Scientist: How does this starting nanobody sit on its target, an IclR family transcriptional regulator from Hyphomicrobiales?

Target: MSSIKRAIQVLDLLARKGGLGVRAVAQQLALPVGSVHRLLIDLADEGVVERNAEGGWQLSYRLLAITDLQLDGVAFPRLARPFCESIAEKTRETVNVNVLSGEGCVCIDKVRGNEGMQLDWRIGSRGPLYCGGSAKAILAFLGEADQQRVLEQPMTTFTRYTITDPTELRAELARIRKRGYSIDNQEVVVGVFCVGVPIVDRLGRPVGAMSISGPAPKAPGAAIQPQVDLLNEAASTVSKRLGYGGQWPPQQAGERALATSTT

Starting binder: QVQLVESGGGVVQPGRSLRLSCAASGFTVSSAYMGWYRQAPGKQRELVASINSDSSYTYYADSVKGRFTISRDNSKNTMYLQMNSLKPEDTAVYYCAKVSFSTTKYFTLVWGQGTQVTVSS

The two are predicted to dock like this:
Amino acid sequence: MSSIKRAIQVLDLLARKGGLGVRAVAQQLALPVGSVHRLLIDLADEGVVERNAEGGWQLSYRLLAITDLQLDGVAFPRLARPFCESIAEKTRETVNVNVLSGEGCVCIDKVRGNEGMQLDWRIGSRGPLYCGGSAKAILAFLGEADQQRVLEQPMTTFTRYTITDPTELRAELARIRKRGYSIDNQEVVVGVFCVGVPIVDRLGRPVGAMSISGPAPKAPGAAIQPQVDLLNEAASTVSKRLGYGGQWPPQQAGERALATSTT
Amino acid sequence: QVQLVESGGGVVQPGRSLRLSCAASGFTVSSAYMGWYRQAPGKQRELVASINSDSSYTYYADSVKGRFTISRDNSKNTMYLQMNSLKPEDTAVYYCAKVSFSTTKYFTLVWGQGTQVTVSS
Repeated sequence: MSSIKRAIQVLDLLARKGGLGVRAVAQQLALPVGSVHRLLIDLADEGVVERNAEGGWQLSYRLLAITDLQLDGVAFPRLARPFCESIAEKTRETVNVNVLSGEGCVCIDKVRGNEGMQLDWRIGSRGPLYCGGSAKAILAFLGEADQQRVLEQPMTTFTRYTITDPTELRAELARIRKRGYSIDNQEVVVGVFCVGVPIVDRLGRPVGAMSISGPAPKAPGAAIQPQVDLLNEAASTVSKRLGYGGQWPPQQAGERALATSTT
Repeated sequence: QVQLVESGGGVVQPGRSLRLSCAASGFTVSSAYMGWYRQAPGKQRELVASINSDSSYTYYADSVKGRFTISRDNSKNTMYLQMNSLKPEDTAVYYCAKVSFSTTKYFTLVWGQGTQVTVSS
């Protein structure tokens, strides 16, 4: 196991259980005590970990500085935040902001309303583009070549409701483009329902999505239009601030939206 | 690491009851969406019941509505499935599961090992 992999394991452990001694860290990671001690000293020299008053090891705040610089490079989540807060207050549900990253998406912001579900989907969580409210909202507006690359991935069936047939998924994406929003009806987590809308840049290319997540409706046909209206108002405003001057909902993007595309 | 361990399966006569348990480790059941699935021989695995993080929402497959009840005990970090009025068609391996969200890879399903339920005279 590489020293980098071991260092990440130490960081993950201390994020969950701060204030650990060297022997406790070594025991929980099944690593030699001497190796763990050397890793902790090296990480401390870089300011990533520190000792508390009891002598136990914990994360320092250096990782916050790194993530703050990363967030400065991604404009739309900061622009979206006030809308997330307003929507969470009005709907009392959880609002998520996800960014397109590689061939998937990453949660970058999350605001929970007063009645919002407590979900494991949190900042830094990663998911594929073929299922999920935010994910499908991004995928539906990506160009044909980018959609094809995603559809060629192995697709996992998470629930009985997950769409994994490429023909059925393309039909769903076409419906999303026509109506302007995505629906995740228990496709990832049973009992969870999500509505999502894309965020696009000045060229109309999807860069992320905003979504509202909550309990799956108990009755068929529950009205979601008020949530859709709030999301579309926010997403169109944020996209305009990114320089987008087109109609809403946007048209499907042209070529070369994904970072991993080559020609 | 997330682990799920089912127990409480067995052989019972039709009309009787069983309670299945799913002991969880590596996460707190009170903050998770969890479900019970079953797989009969030669069949695909199917969702039986699910429960949200605060127990305010439950879902049941039509084939078990009114007979099965999902619940949890947060003090024991355990989810349960109470199965009443059991029928031969309830014979299956029962699994508990959750979606595991991760910052290092795309989210996946985590399954328990399963517990056998056999309903026969």

Colleague: The structures and binding effects are all computed estimates that only experiments could confirm. Numbering runs sequentially along each chain, without an antibody scheme.

The binder's CDR3 supplies much of the interface. Its Phe107 nestles among target Trp121, Gly127, Pro128, Cys131, Phe158 and Val188, with binder Phe101 and Tyr106 covering neighbouring surface. Binder Ser102 and Phe107 form backbone-to-backbone hydrogen bonds with Arg126 in a target strand, and binder Lys98 makes a salt bridge with target Asp120. In CDR1, Tyr33 lies against the target's hydrophobic Met117, Leu119, Val189 and Val192.

Scientist: Does the first trial, F101L with F107D, favour or disfavour binding?

Colleague: It is predicted to disfavour binding. Both binder phenylalanines originally touch target Trp121 and Val188, and the variant cannot be placed reliably. Losing both rings and bringing a charge to a largely nonpolar site are plausible costs. The starting sequence remains the working design, on which each trial builds.

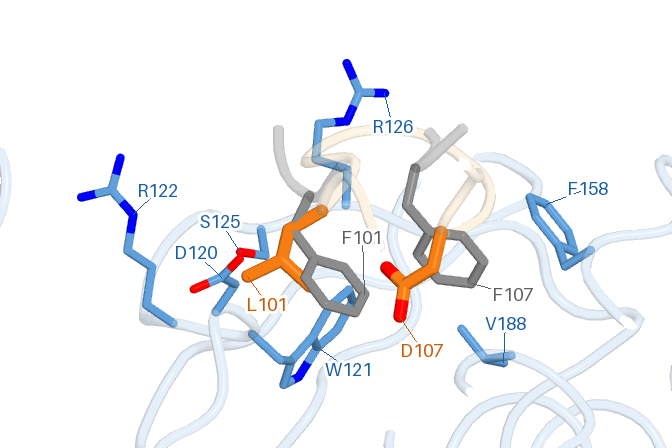
F101L and F107D are overlaid on the earlier pose near target Trp121, Phe158 and Val188, with old side chains gray, new ones orange and target residues blue. These views use one predicted model apiece and draw its polar contacts as dashes; the discussion ignores those that don't recur across predictions.

Scientist: How does Y33V with Y106L fare against the working design?

Colleague: It fares worse in the prediction. Binder Tyr33 covers the hydrophobic patch, while Tyr106 lies across target Gly104, Arg126, Gly127 and Pro128 and hydrogen-bonds to the Gly104 backbone. No dependable pose emerges, perhaps because smaller, branched side chains cover these surfaces poorly.

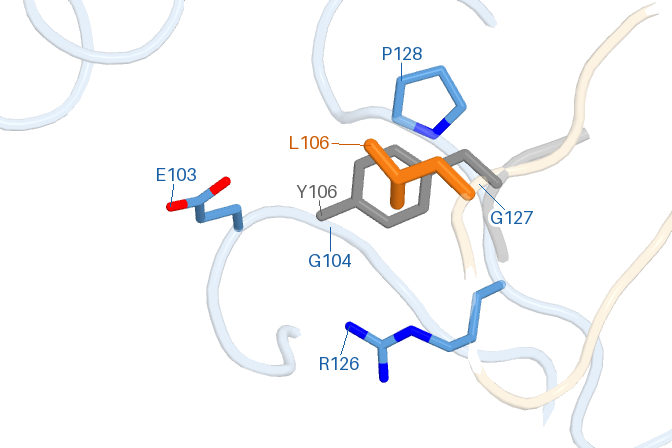
Y106L is shown with target Gly104, Arg126, Gly127 and Pro128.

Scientist: What are S50H and Y106T likely to do to binding?

Colleague: They are expected to diminish it. Binder Ser50, in CDR2, only grazes target Val190 and Gly191. Histidine might crowd that loop, and threonine lacks the reach of the binder's Tyr106, but the variant's placement is too uncertain to tell.

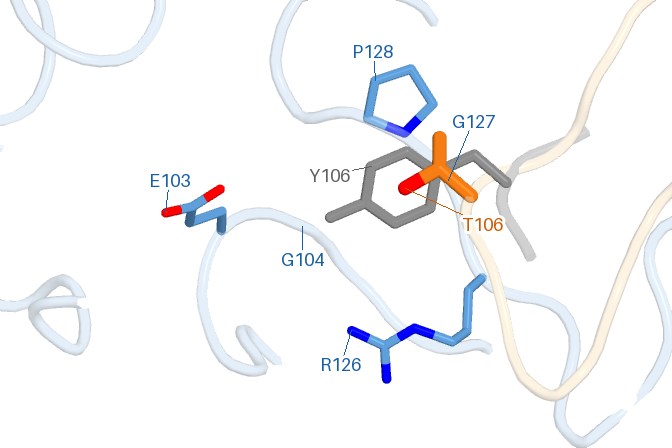
Y106T appears beside target Gly104 and Arg126 through Pro128.

Scientist: Do V99L and T103Q leave binding intact?

Colleague: Yes, and predicted binding improves, so both enter the working design. In CDR3, Leu99 meets target Phe158, whereas valine touched Val188 and Val189. Binder Gln103 keeps threonine's contact with target Gly124 and adds a hydrogen bond to the Ile123 backbone. Longer reach may help at either position. Elsewhere, binder Tyr59 gains target Val190, while binder Tyr33 and Phe101 lose target Val192 and Val188, respectively.

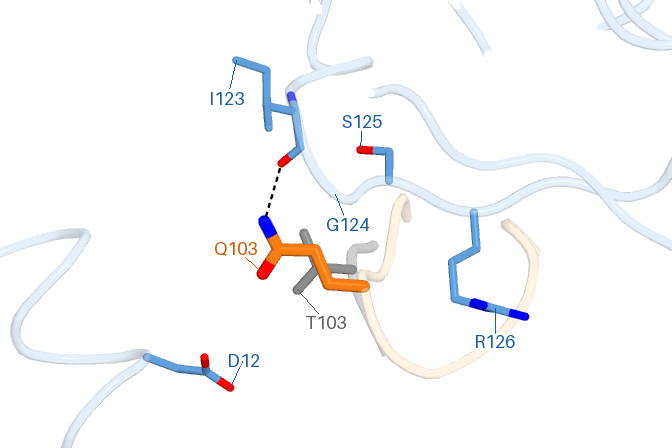
T103Q is shown with target Asp12 and Ile123 through Arg126.

Scientist: Comment on whether S102L with Y106P favours binding.

Colleague: The pair strongly disfavours predicted binding and leaves no convincing pose. Binder Ser102 normally pairs with the target's Arg126 backbone. Leucine adds bulk there, while proline removes the Tyr106 aromatic ring and constrains the loop, so either could upset CDR3's fit.

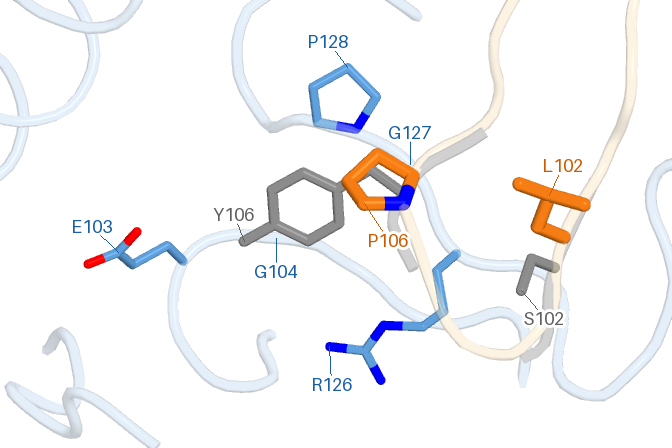
S102L and Y106P appear with target Gly104 and Arg126 through Pro128.

Scientist: How does Y33D with Y106T compare with the working design?

Colleague: It is predicted to fare far worse. Binder Tyr33 now rests on target Val189, an unpromising neighbour for charged aspartate, and threonine again strips the ring from position 106. Both are plausible costs, though the new contacts cannot be assigned.

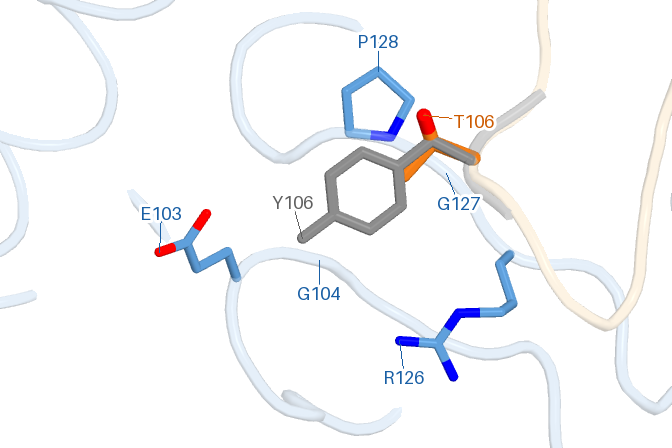
Y106T is drawn near target Glu103, Gly104 and Arg126 through Pro128.

Scientist: What should I expect from Y33P with F107N?

Colleague: Much weaker predicted binding, with no settled pose. Proline replaces the binder side chain touching target Val189 and may reshape CDR1. Small, polar asparagine seems a poor substitute for the ring between target Trp121 and Phe158.

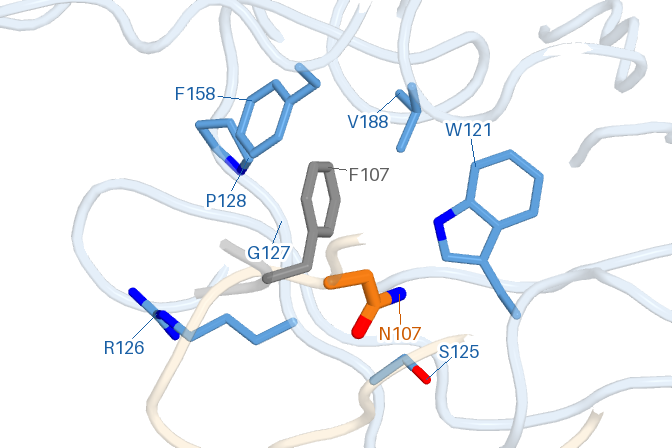
F107N is shown among target Trp121, Arg126, Phe158 and Val188.

Scientist: Does binding hold up under N52F and L109D?

Colleague: No, the modelled binding is badly impaired. Binder Asn52 just brushes target Val190, and binder Leu109 leans on target Phe158. The variant has no trustworthy placement, so crowding in CDR2 and a charge beside Phe158 remain only possible explanations.

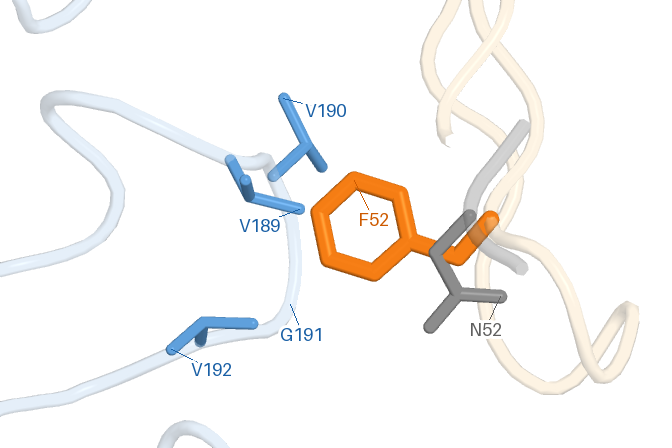
N52F is overlaid on the earlier pose beside target Val189 through Val192.

Scientist: Is Y33L with S102Q favourable or unfavourable?

Colleague: Strongly unfavourable, by the prediction. Without a reliable pose, the binder's contact with target Val189 and backbone pairing with Arg126 are both in doubt. Leucine keeps position 33 hydrophobic, so perhaps that is insufficient, or glutamine is too large at 102.

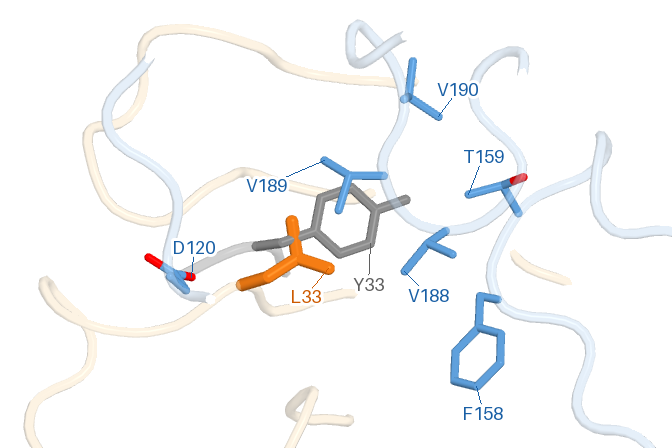
Y33L appears with target Asp120, Phe158 and Val188 through Val190.

Scientist: How does L99V with Y106N fare?

Colleague: Its computed binding is worse. The restored binder Val99 gives up target Phe158 and only skims Val188 and Val189. Binder Asn106 keeps target Gly127 and Pro128 but loses Arg126 and Gly104, including the hydrogen bond. That reduced coverage probably outweighs binder Phe101 regaining target Val188.

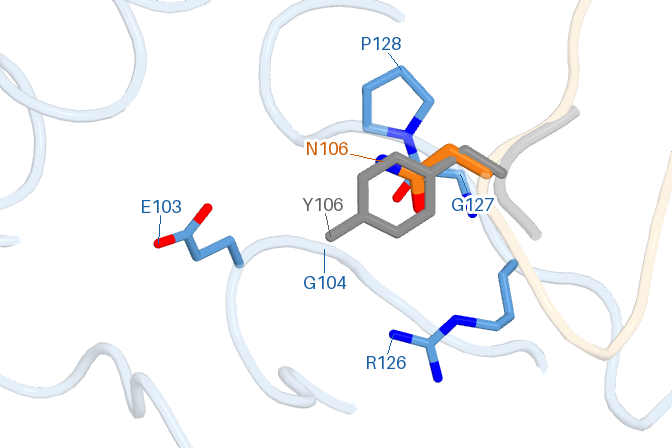
Y106N is shown with target Gly104, Arg126, Gly127 and Pro128.

Scientist: What are Y57N and F107L likely to do?

Colleague: They are expected to diminish binding greatly. In CDR2, Tyr57 touches target Gly191, while asparagine finds no lasting partner. Binder Leu107 preserves the backbone bond to target Arg126, but of the ring's broad packing only Phe158 remains. Leucine may underfill this site, although the paired substitution prevents assigning blame.

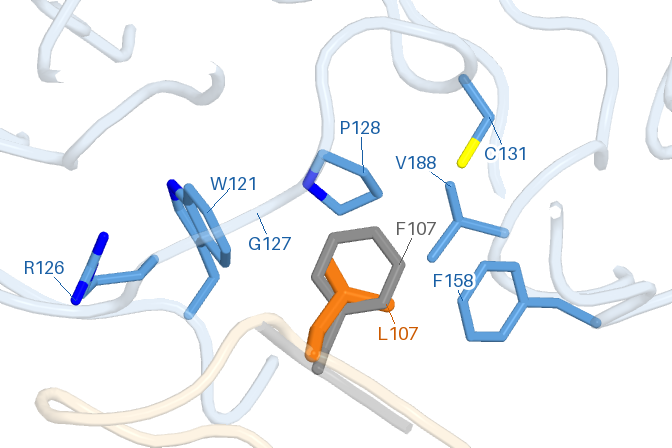
F107L is drawn among target Trp121, Pro128, Cys131, Phe158 and Val188.

Scientist: Do Q103I and F107P leave binding intact?

Colleague: Yes, predicted binding is about the same, but the pose differs. Binder Ile103 trades target Ile123 and Gly124 for Asp12, touching it and hydrogen-bonding to it through its own backbone. Binder Pro107 retains only target Trp121. This says little about proline's fit in the earlier pose, and the working design stays unchanged.

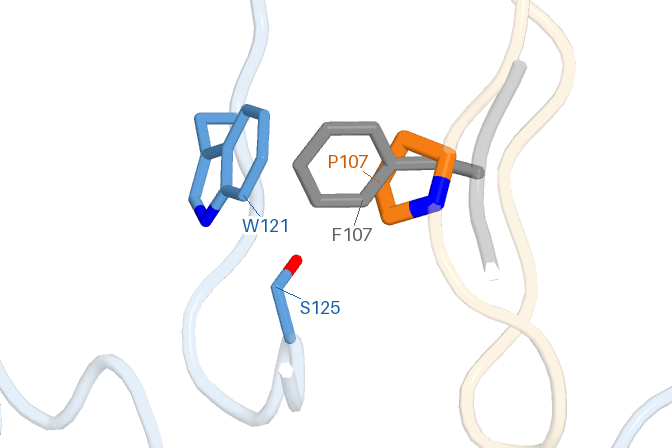
F107P appears near target Trp121 and Ser125, with the old binder overlaid on the new pose.

Scientist: Do D54Y and Y106F favour or disfavour binding?

Colleague: They favour it in the prediction, and both are carried forward. In CDR2, Asp54 has no stable contact, whereas tyrosine reaches target Met117, Leu119 and Val192, a nonpolar patch suited to a ring. Binder Phe106 keeps tyrosine's packing without the hydrogen bond to target Gly104. That suggests the hydroxyl is dispensable, though neither substitution is tested alone.

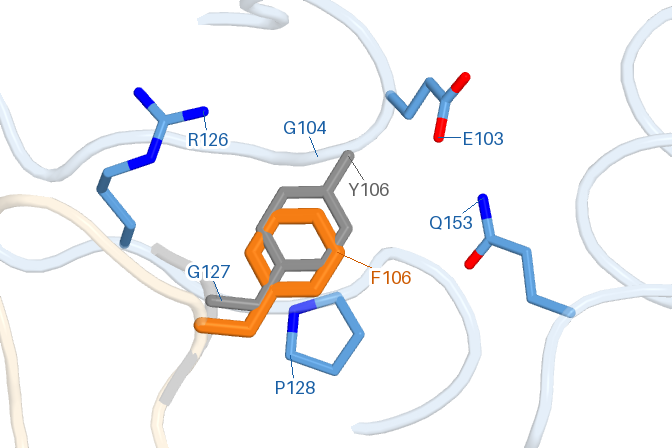
Y106F is shown with target Gly104, Arg126 through Pro128, and Gln153.

Scientist: How does Q103I with F106P fare against this working design?

Colleague: Far worse, as modelled. Binder Ile103 still touches target Gly124, but its nonpolar side chain cannot hydrogen-bond to Ile123. Binder Pro106 holds target Gly127 and Pro128 while losing Gly104 and Arg126, and binder Tyr54 slips off target Leu119. These losses probably add up.

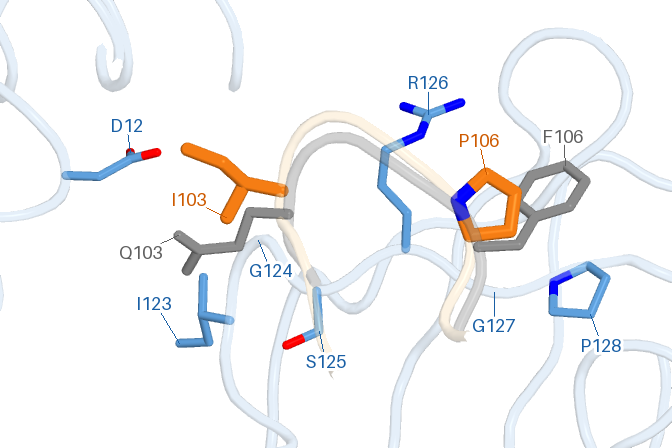
Q103I and F106P appear with target Asp12 and Ile123 through Pro128.

Scientist: What's the likely effect of S102W with Q103N?

Colleague: A large drop in predicted binding. Binder Trp102 touches target Arg122 but lacks serine's backbone pairing with Arg126. Binder Asn103, a carbon shorter than glutamine, loses hold of target Ile123 and Gly124. Binder Phe101 gains target Leu119, apparently too little to compensate.

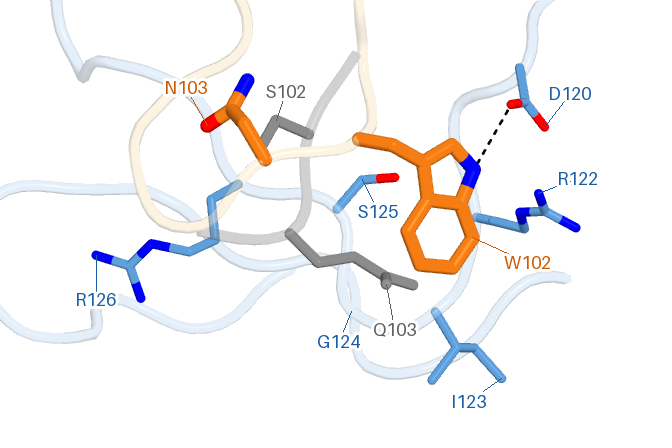
S102W and Q103N are shown beside target Arg122 through Arg126.

Scientist: Is binding preserved with N52L and Y57I?

Colleague: Yes, it is predicted to improve, and both join the working design. Binder Asn52 only skirts target Val189, Val190 and Val192, whereas leucine settles against Met117, a sensible hydrophobic match. Binder Ser53 also gains a hydrogen bond to the target's Gln118 backbone. However, binder Ile57 gives up tyrosine's contacts with target Val190 and Gly191, and binder Tyr54 loses target Leu119, so the contacts only partly explain the gain.

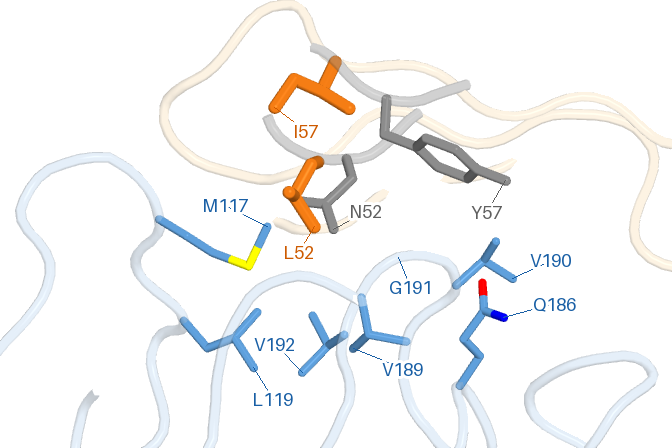
N52L and Y57I appear with target Met117, Leu119 and Val189 through Val192.

Scientist: Does L52Y with S102I favour or disfavour binding?

Colleague: It is predicted to disfavour binding sharply, and no clear pose emerges. Tyrosine may be too bulky where binder Leu52 meets target Met117, or branched isoleucine may disturb the backbone pairing with target Arg126.

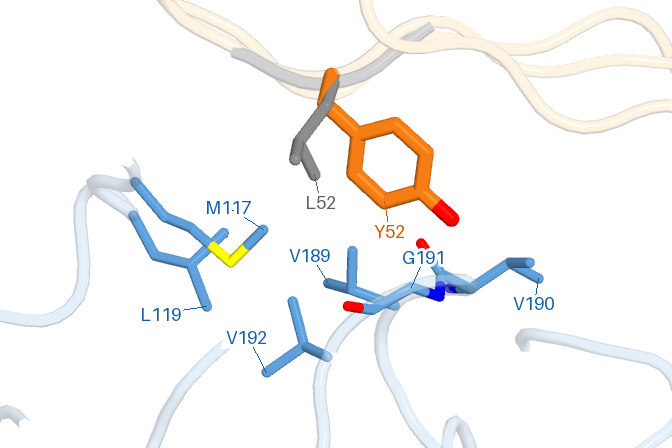
L52Y is overlaid on the earlier pose near target Met117, Leu119 and Val189 through Val192.

Scientist: Which design comes out best overall?

Colleague: The one carrying N52L, D54Y, Y57I, V99L, T103Q and Y106F: QVQLVESGGGVVQPGRSLRLSCAASGFTVSSAYMGWYRQAPGKQRELVASILSYSSITYYADSVKGRFTISRDNSKNTMYLQMNSLKPEDTAVYYCAKLSFSQTKFFTLVWGQGTQVTVSS

Its predicted binding is far better than the start's, with moderate confidence in the interface. In this complex, binder Tyr54 rests against target Gln118, so its exact partners are uncertain. Binder Tyr33 and framework Tyr37 hydrogen-bond to the backbones of target Val190 and Phe158, respectively.

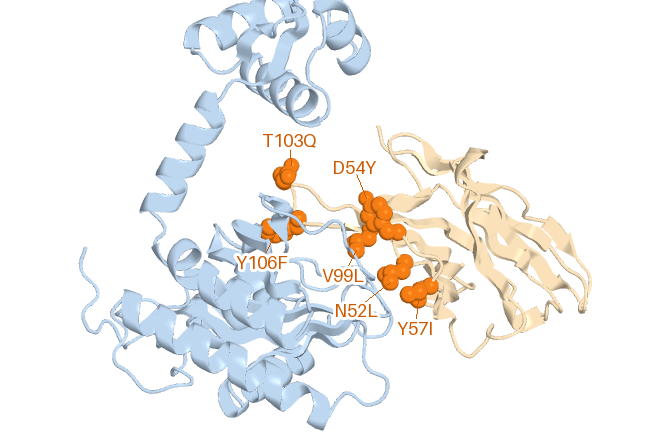
The whole final complex shows the target in pale blue and the binder in pale orange, with side chains that differ from the start as orange spheres.

Scientist: So what does this target want from a binder?

Colleague: Substitutions come in pairs here, so individual preferences are inferences. The predictions favour a CDR3 whose backbone pairs with target Arg126 at binder positions 102 and 107. In this pose they favour small serine at 102, an aromatic ring at 106, and phenylalanine at 107 to fill the site around target Trp121 and Phe158. They also favour glutamine at binder 103 to reach the target backbone, and leucines at 99 and 109 against target Phe158.

Outside CDR3, they favour binder Tyr33 against target Val189, and binder Leu52 and Tyr54 beside the target's Met117 loop, while position 57 need not be aromatic. They argue against larger side chains at 102, rings at 52, nonaromatic residues at 33 or 106, and aspartate or asparagine in place of the binder's main hydrophobic contacts.